The target is 2-dehydro-3-deoxy-phosphogluconate aldolase.

Target sequence: MGKQLTPNFYHDRVCLNVLAGSHQNAKDIYQAAETYVVVGVLSKNYADLNSAIEDMAKYADEIDNALSVGLGAGDPNQSNMVSQIAKVIQPQHVNQVFTGAATSRALLGQEQTIVNALISPTGEVGKVKISTGPLSSNYPDAIVPVETAIAMLKDMGASSVKFFNMAGLKYREEYQVVAEACANCDFYLEPTGGIDLDNYTEILKIALTAGVKKIIPHIYSSIIDKTTGNTRPEDVKKLLEMTKQCL

Starting nanobody, numbered sequentially rather than by an antibody scheme: DVQLVESGGGLVQPGGSLRLSCAASGFTFSVADMGWFRQAPGKEREFIGAIAGFSGLTWYAYSEKGRFTISRDNSKNTLYLQMNSLRPEDTAVYYCAAGFQVERPETDFDYWGQGTLVTVSS

A model of the two together, with the target as the first chain:
């Protein structure tokens, strides 16, 4: 049958995003999350487009297409590679810089895949940085009101704000206002950066209380085993149980 | 215990070259992302570039492309930074860093070396 193009949200509200370090790790994550996950694989891990497509097609087959295609390091130069992978793989989720969102949507050719577009905190509540593309990231910051950024992302066919780097709760008030803006604008939210087992519940509750209808918490480095590079499946289980307790 | 030890710093004249090394232990080197940073006196720490664990793919801060080359030797658990056409503005303490699945260089490198001083002066 055709690919499952939409992520599986627990109670139609929450889907985890965590990284796979290997094919077996991706299968273990998918099982540990009871399928309420998109599994990240970074484009920077491949030397060229063909090798990325070949390996990511295997990932997609192994986890019912619950694949999140990621840039890695937020590298602006990977923006084009992500869009070219998305064209072929048709994953459930794509991570993209702000200026790459329209290209990813156009090459996907369908509206079901989540296009998750990067905007960043500024230190000023209600304002976000949108200059996250390959050239624009080297210019002075382009700072706009958050609802303006969301309107621009909607024009480009994005689905979700990737709010990065939150540094956990360091920018709590900024994060809360971004979550409220996403809710008011009927837009998805992927809180990203510094999320760990200690702060996860509070970060999730802020988005839920704001009324965001689809939330994709992005938990990478804090749950990765440093000797293998694999996400610990027991931590994924913990995150899912904490999610269930919030809903 | 993760250890990163930089070496190869020193005094060099403008226009010169220098190769820094970083010896790593206490983790699986080949799966780690490795990076170079620097901090000039009175300035914030600055990302230079990184090299991915699995693919060996390199990426650089936009301003540093062309003069600096990052490489790694997984058989020796060693990271390198080749610096050419050095300028007085390159005077800084240079740091080796390691992380796993690094997404953003400012926050995702978990392990740091002590640094090695490079001084570019005539």
């Amino acid at each position: 049958m055709g690919k499952q193009l939409t992520p599986n949200f627990y109670h139609d509200r929450v889907c985890l995003n965590v990284l796979a370090g290997s094919h077996q790790n991706a299968k273990d994550i998918y099982q540990a999350a009871e399928t309420y996950v998109v599994v990240g694989v970074l484009s920077k891990n491949y030397a060229d487009l063909n090798s990325a497509i070949e390996d990511m097609a295997k990932y997609a087959d192994e986890i019912d297409n619950a694949l999140s295609v990621g840039l890695g390091a937020g590298d602006p130069n990977q923006s084009n590679m992500v869009s070219q992978i998305a064209k072929v793989i048709q994953p459930q989720h794509v991570n993209q810089v702000f200026t790459g969102a329209a290209t990813s949507r156009a090459l996907l050719g369908q509206e079901q895949t989540i296009v998750n577009a990067l905007i960043s905190p500024t230190g000023e509540v209600g304002k976000v940085k949108i200059s996250t593309g390959p050239l624009s990231s080297n210019y002075p910051d382009a700072i706009v009101p958050v609802e303006t950024a969301i309107a621009m992302l909607k024009d480009m066919g994005a689905s979700s704000v990737k709010f990065f780097n939150m540094a956990g709760l360091k920018y709590r008030e900024e994060y809360q206002v971004v979550a409220e803006a996403c809710a008011n604008c009927d837009f998805y939210l992927e809180p990203t950066g510094g999320i760990d087992l200690d702060n996860y519940t509070e970060i999730l509750k802020i988005a839920l209380t704001a009324g965001v209808k689809k939330i994709i918490p992005h938990i990478y480095s804090s749950i990765i085993d440093k000797t293998t590079g694999n996400t610990r499946p027991e931590d994924v289980k913990k995150l899912l149980e904490m999610t269930k307790q919030c809903l | 215990d993760v250890q990163l030890v930089e070496s190869g710093g020193g005094l060099v004249q403008p226009g010169g070259s220098l190769r820094l090394s970083c010896a790593a232990s206490g983790f699986t080197f080949s799966v780690a992302d490795m990076g170079w940073f620097r901090q000039a006196p009175g300035k914030e720490r600055e990302f230079i570039g990184a090299i991915a664990g699995f693919s060996g793919l390199t990426w650089y801060a936009y301003s540093e492309k062309g003069r600096f080359t990052i490489s790694r030797d997984n058989s020796k658990n060693t990271l390198y930074l080749q610096m050419n056409s050095l300028r007085p503005e390159d005077t800084a303490v240079y740091y080796c860093a390691a992380g796993f699945q690094v997404e953003r260089p400012e926050t995702d490198f978990d392990y740091w070396g002590q640094g090695t001083l490079v001084t570019v002066s005539s």

Every structure and binding outcome here comes from computation, not from experiment.

What do p.Ala52Asp in CDR2 and p.Glu106Asp in CDR3 do to the starting nanobody? Together they are predicted to be severely damaging. Binder Ala52 only grazes target Lys44, and binder Glu106 has no stable partner on the target. The variant cannot be placed reliably, so there are no new contacts to explain the loss. The starting design remains the template, the best design so far, on which each trial builds.

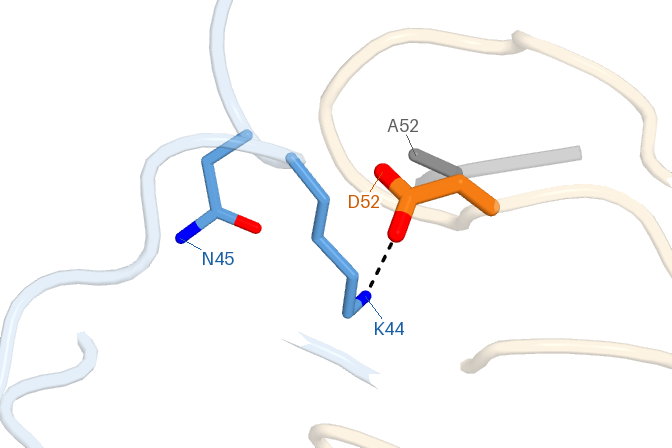
The p.Ala52Asp edit beside target Lys44 and Asn45, with the old side chain gray, the new one orange and target residues blue. The close-ups each come from a single predicted structure, whose polar contacts are dashed; only those that persist from model to model count as bonds in the text.

What if p.Ala52Asp comes with p.Arg104Leu in CDR3? This pairing is predicted to be damaging. Binder Asp52 forms a salt bridge with target Lys44, while Leu104 keeps the arginine's packing against target Phe164 but loses target Leu118. Binder Leu57 shifts from target Lys44 to Ala47, and CDR3 gains hydrogen bonds to target Lys44 and Asn45. These mixed changes reveal no clear cause, and neither edit is kept.

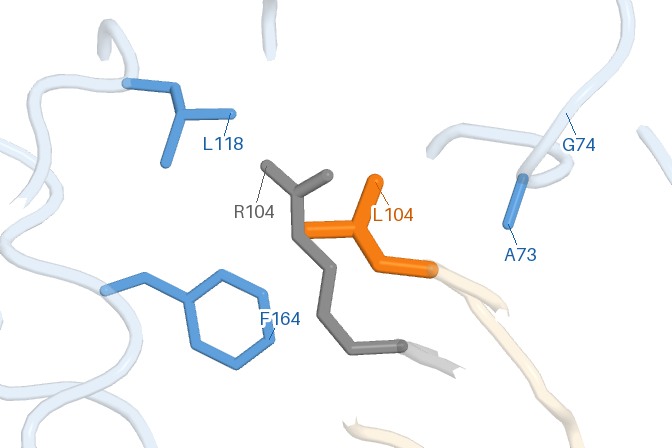
The p.Arg104Leu edit with target Ala73, Gly74, Leu118 and Phe164.

How does p.Ala52Asp fare alongside its CDR2 neighbor p.Phe54Lys? The combination is predicted to be advantageous. Both original side chains only skim the target. Now binder Asp52 makes a salt bridge with target Lys44 and a hydrogen bond to Asn45, while binder Lys54 bonds to the backbone of target Gly21 and rests against Asn45. Binder Gln101 also gains a hydrogen bond to that asparagine. Polar side chains plausibly suit this polar patch better than hydrophobic ones, and both edits enter the template.

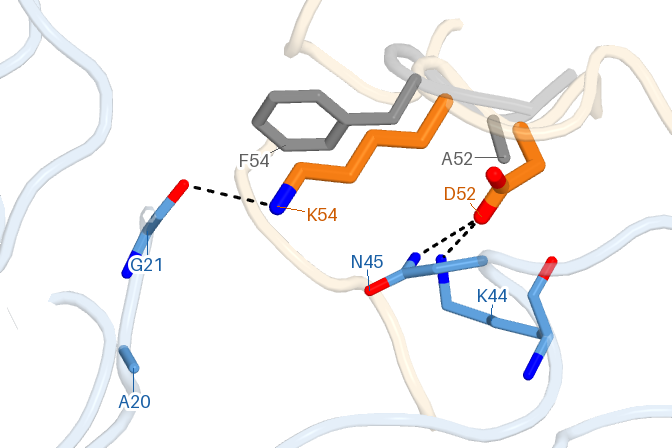
The p.Phe54Lys and p.Ala52Asp edits with target Ala20, Gly21, Lys44 and Asn45.

What does p.Arg104Leu do alone? It is predicted to be tolerated, with essentially no change. Arginine and leucine both lie against target Phe164, which suggests that a stretch of hydrocarbon is enough for this contact. Elsewhere, binder Trp59 picks up target Ala73 and binder Phe100 releases target Gly229. The template keeps its arginine.

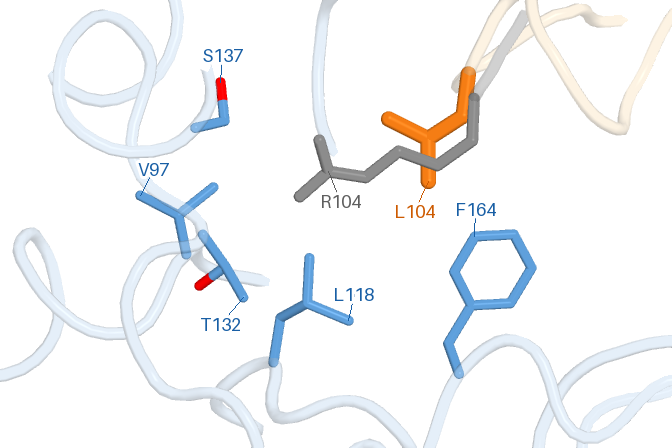
The p.Arg104Leu edit among target Leu118, Thr132, Ser137 and Phe164.

What comes of adding two glutamates, p.Phe27Glu in CDR1 and p.Val102Glu in CDR3? The result is predicted to be highly damaging. In the template, binder Phe27 leans on target Lys226 and binder Val102 brushes target Lys44. The variant has no dependable binding geometry. Losing hydrophobic support for the loops may be responsible, and a nearby lysine is evidently no guarantee that an acid will help. Both edits are dropped.

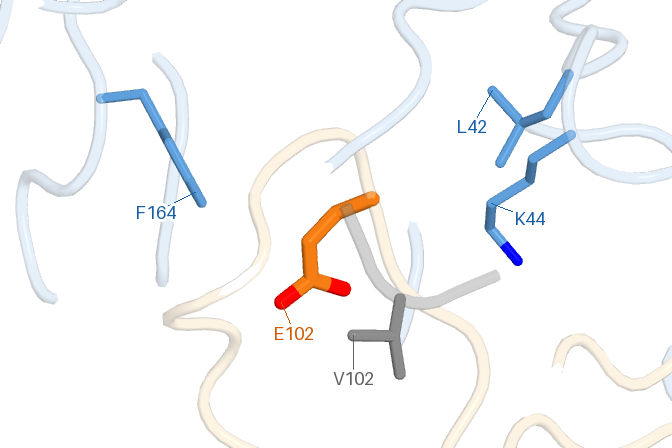
The p.Val102Glu edit, laid onto the template's pose, with target Leu42, Lys44 and Phe164.

How does CDR3 respond to p.Gln101Met and p.Asp110Glu? These edits are predicted to be severely damaging. Binder Gln101 sits against target Leu19 and Leu42 while hydrogen bonding to Asn45, and binder Asp110 just reaches target Ser221. Methionine could suit the leucines but cannot replace the amide's hydrogen bond. That explanation is tentative, since the variant yields no trustworthy complex, and the template stands.

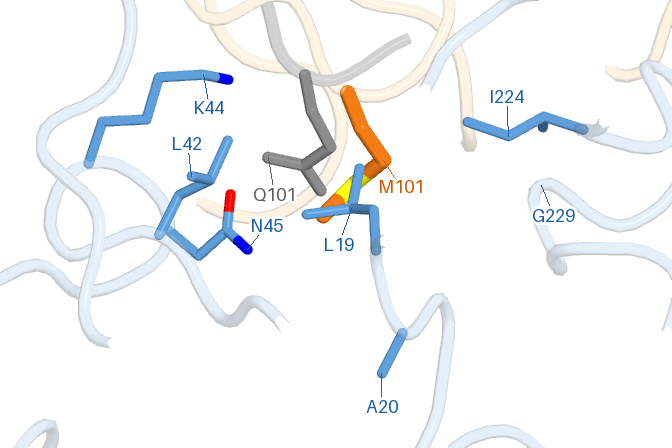
The p.Gln101Met edit with target Leu19, Leu42, Lys44 and Asn45.

What about a larger ring at the end of CDR3, p.Tyr111Trp? This single edit is predicted to be strongly damaging. Binder Tyr111 lies against target Lys226, whose long side chain offers a good surface for an aromatic ring. With tryptophan, no convincing placement emerges. The bulkier indole may not fit the same space, so tyrosine stays.

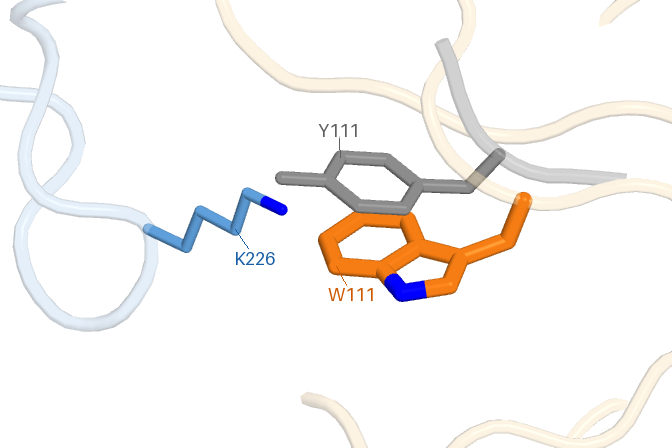
The p.Tyr111Trp edit beside target Lys226.

What happens with p.Gly53Ala in CDR2 and p.Glu106Asp in CDR3? The pair is predicted to be advantageous. Neither position holds a consistent target contact before or after, so the effect is probably indirect, perhaps through loop shape. Binder Val31 now meets target Thr228, binder Trp59 meets target Ala73, and binder Glu103 hydrogen bonds to target His218. Both edits are carried forward, with neither earning individual credit. The template now includes both aspartates from the first trial, a sign of how much context matters.

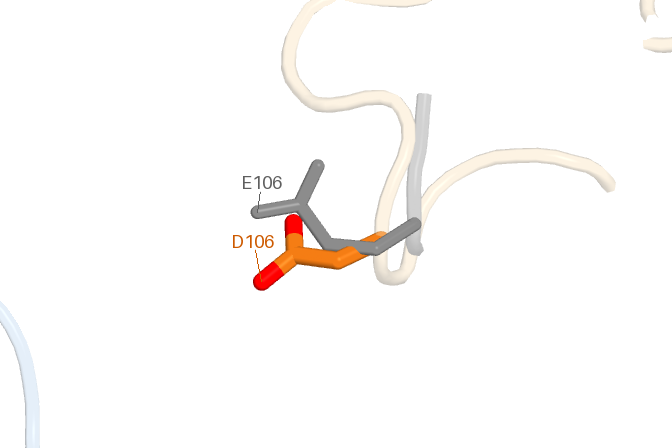
The p.Glu106Asp edit, with no target residue close enough to draw.

What follows from removing a CDR2 side chain with p.Ser55Gly? The edit is predicted to be severely damaging. Binder Ser55 hydrogen bonds to the backbone of target Lys44 and nestles against Asn45 and Tyr46, and glycine keeps none of this. The salt bridge from binder Asp52 to target Lys44 also disappears, suggesting that the serine helps seat the whole loop. A new bond from binder Arg104 to the backbone of target Thr132 does not compensate, and serine is retained.

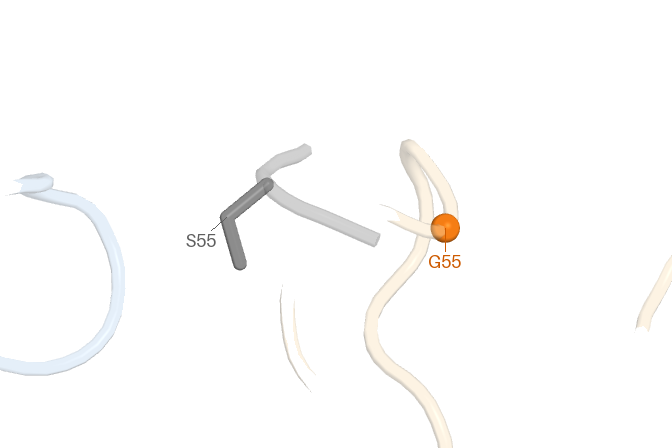
The p.Ser55Gly edit, with the old binder laid onto the new pose and no target residue near enough to draw.

How do two tyrosines fare, p.Thr28Tyr in CDR1 and p.Phe100Tyr in CDR3? They are predicted to be highly damaging. Binder Thr28 touches target Thr227 and bonds to its backbone, while binder Phe100 presses against target Ile224 and Lys226. Both edits add bulk against the same target loop and may crowd it, but the variant's position is too uncertain to tell. Neither is adopted.

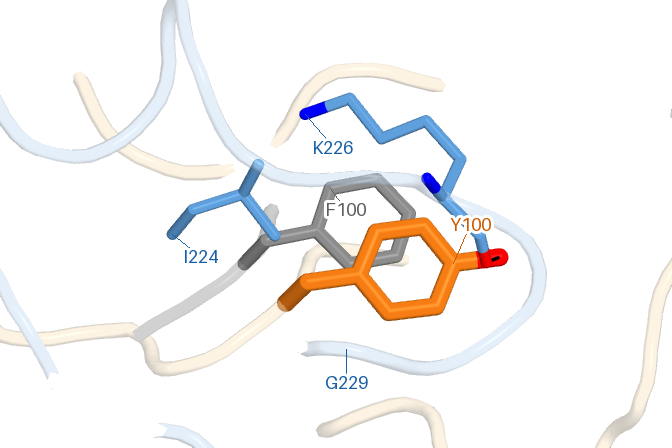
The p.Phe100Tyr edit with target Ile224, Lys226 and Gly229.

What is the effect of p.Gln101Tyr with p.Asp108Ser, both in CDR3? This trial is predicted to be damaging. Binder Tyr101 preserves the packing against target Leu19 and Leu42 but loses the hydrogen bond to Asn45. Binder Ser108 only grazes target Asn165, where the aspartate had no lasting contact. Hydrogen bonds from binder Asp52 to target Asn45, and between the backbones of binder Glu103 and target Ala73, also vanish. A disturbed polar network is the likely cost, and the template is unchanged.

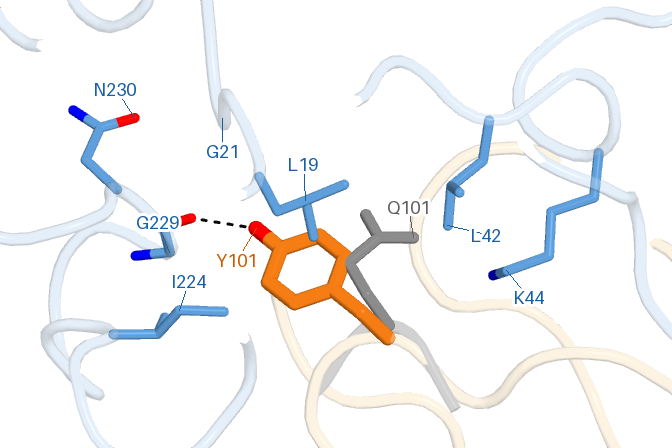
The p.Gln101Tyr edit with target Leu19, Leu42, Lys44 and Ile224.

What if two hydrophobic residues shrink, through p.Phe27Gly in CDR1 and p.Leu57Val in CDR2? The change is predicted to be strongly damaging. Binder position 27 has only a glancing contact with target Lys226 either way, and Val57 loosens the leucine's packing against target Ala47. Binder Glu103 also loses its hydrogen bond to target His218. These modest shifts hardly explain so large a loss, though glycine may make CDR1 too flexible. Both edits are discarded.

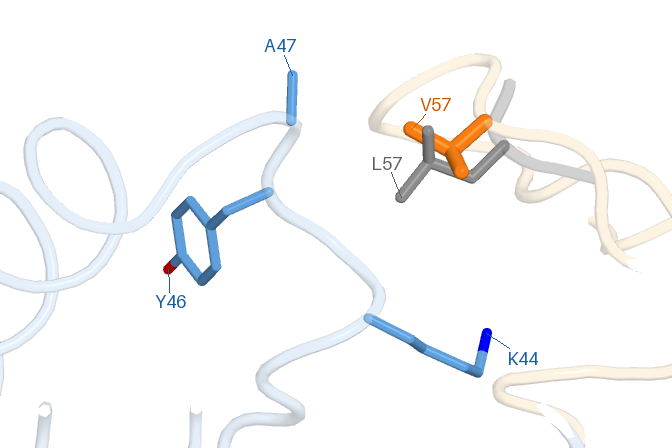
The p.Leu57Val edit near target Lys44, Tyr46 and Ala47.

Where do the CDR3 edits p.Pro105Ala and p.Tyr111Arg lead? Their joint effect is predicted to be damaging. Binder position 105 trades a faint contact with target Ala73 for one with Phe164. Binder Arg111 scarcely reaches target Lys226, giving up the tyrosine's packing and bringing like charges near each other. That may outweigh a new salt bridge from binder Asp110 to the same lysine. The template takes neither edit.

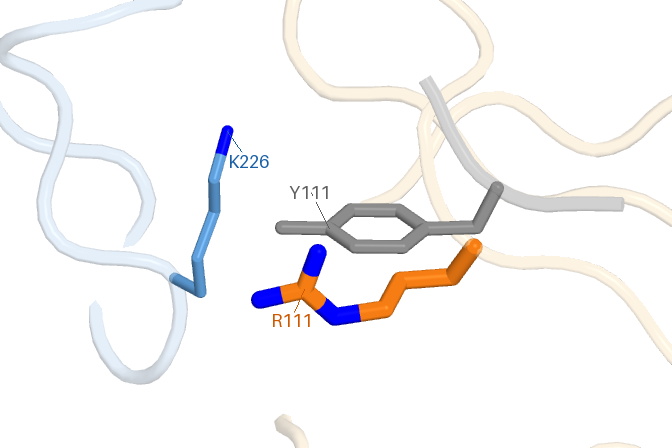
The p.Tyr111Arg edit beside target Lys226.

And p.Pro105Trp by itself? It is predicted to be advantageous. Where proline merely brushes target Ala73, the broad indole settles against both Ala73 and Lys44, apparently filling available space. Binder Trp59 moves from target Ala73 to Asp75, gaining a hydrogen bond, and binder Asp110 bonds to target Ser221, although binder Thr107 loses its packing against target Asn165. Trp105 joins the template.

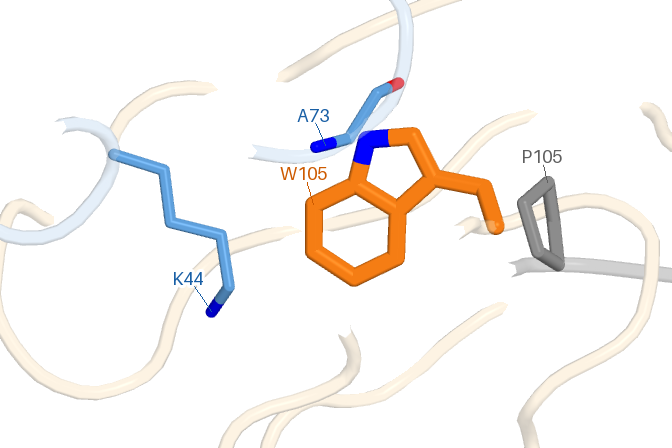
The p.Pro105Trp edit with target Lys44 and Ala73.

How does p.Arg104Leu behave now, accompanied by p.Phe109Tyr in CDR3? The two are predicted to be damaging. Binder Leu104 contacts target Leu118 and Phe164 but cannot reproduce the arginine's hydrogen bond to the backbone of target Thr132. Binder position 109 has no regular partner in either form, while binder Trp59 loses its packing against target Lys44 and its bond to Asp75. Leucine was tolerated earlier, so either the changed surroundings or the added tyrosine could be responsible. Neither edit is kept.

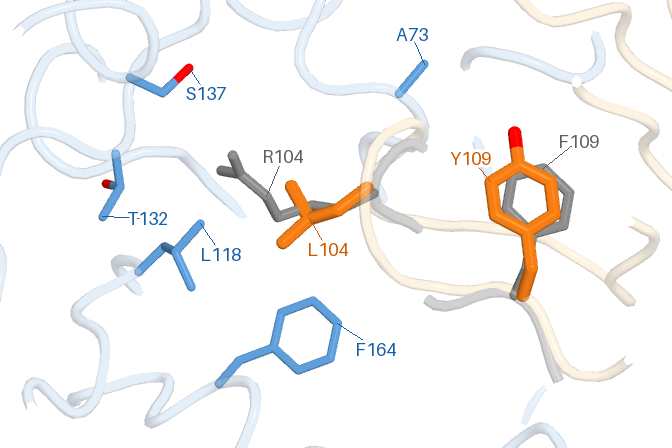
The p.Arg104Leu and p.Phe109Tyr edits with target Ala73, Leu118, Thr132 and Phe164.

What do p.Lys54Asn in CDR2 and p.Tyr111Phe in CDR3 bring? They are predicted to be severely damaging. Binder Asn54 stays against target Asn45 and bonds to it, but lacks the longer lysine's bond to the backbone of target Gly21. Binder Phe111 retains only a light touch on target Lys226, and binder Asp52 and Ser55 lose some packing too. Lysine's reach and tyrosine's hydroxyl may both matter, though this trial cannot separate them. The template keeps both original residues.

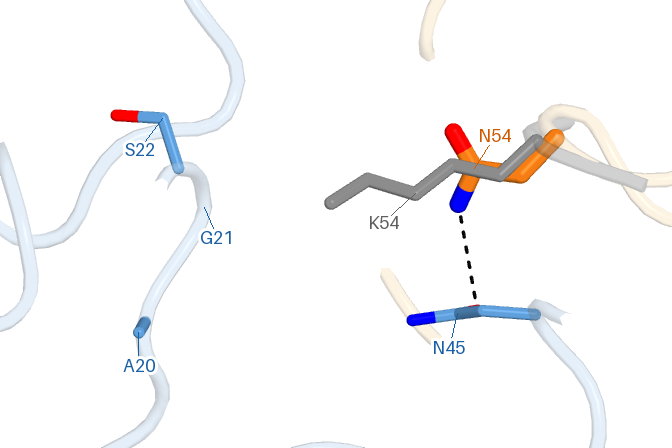
The p.Lys54Asn edit with target Ala20, Gly21, Ser22 and Asn45.

The best design overall carries p.Ala52Asp, p.Gly53Ala, p.Phe54Lys, p.Pro105Trp and p.Glu106Asp. Relative to the start, this set is predicted to be strongly advantageous, with moderate confidence in the modelled interface.

Final sequence: DVQLVESGGGLVQPGGSLRLSCAASGFTFSVADMGWFRQAPGKEREFIGAIDAKSGLTWYAYSEKGRFTISRDNSKNTLYLQMNSLRPEDTAVYYCAAGFQVERWDTDFDYWGQGTLVTVSS

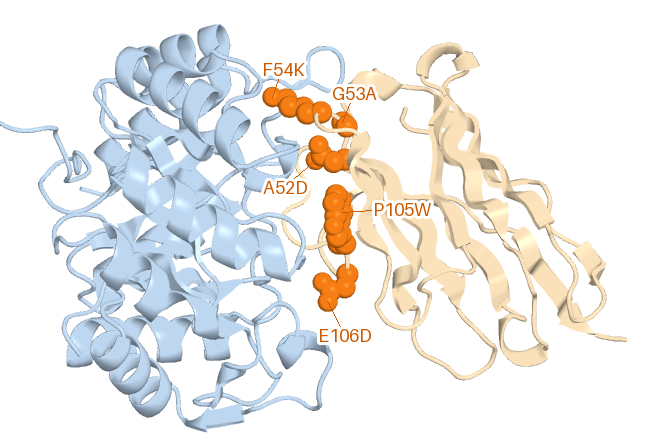
The whole final complex, with the target pale blue, the binder pale orange and side chains that differ from the start shown as orange spheres.

So what does this target want from a binder? Around target Gly21, Lys44 and Asn45, the predictions favor a polar CDR2 with Asp52, Lys54 and Ser55, supported by a salt bridge from binder Asp33. Binder Trp105 adds a large aromatic surface against target Lys44 and Ala73, and binder Gln101 combines packing with a hydrogen bond to target Asn45. Binder Glu103, never edited here, pairs with target Lys162 and His218, while binder Arg104 offers both hydrocarbon for target Phe164 and a donor for Thr132.

Along the target loop from Ile224 to Gly229, the predictions favor the binder's existing aromatics, Phe27, Phe100 and Tyr111, with the small Thr28 bonding to the target backbone. The clearest things to avoid in the binder are glycine at 55 and tryptophan at 111. Paired edits also argue, less directly, against removing the ring at 27, enlarging 28 and 100, or replacing Lys54, Gln101 or Tyr111.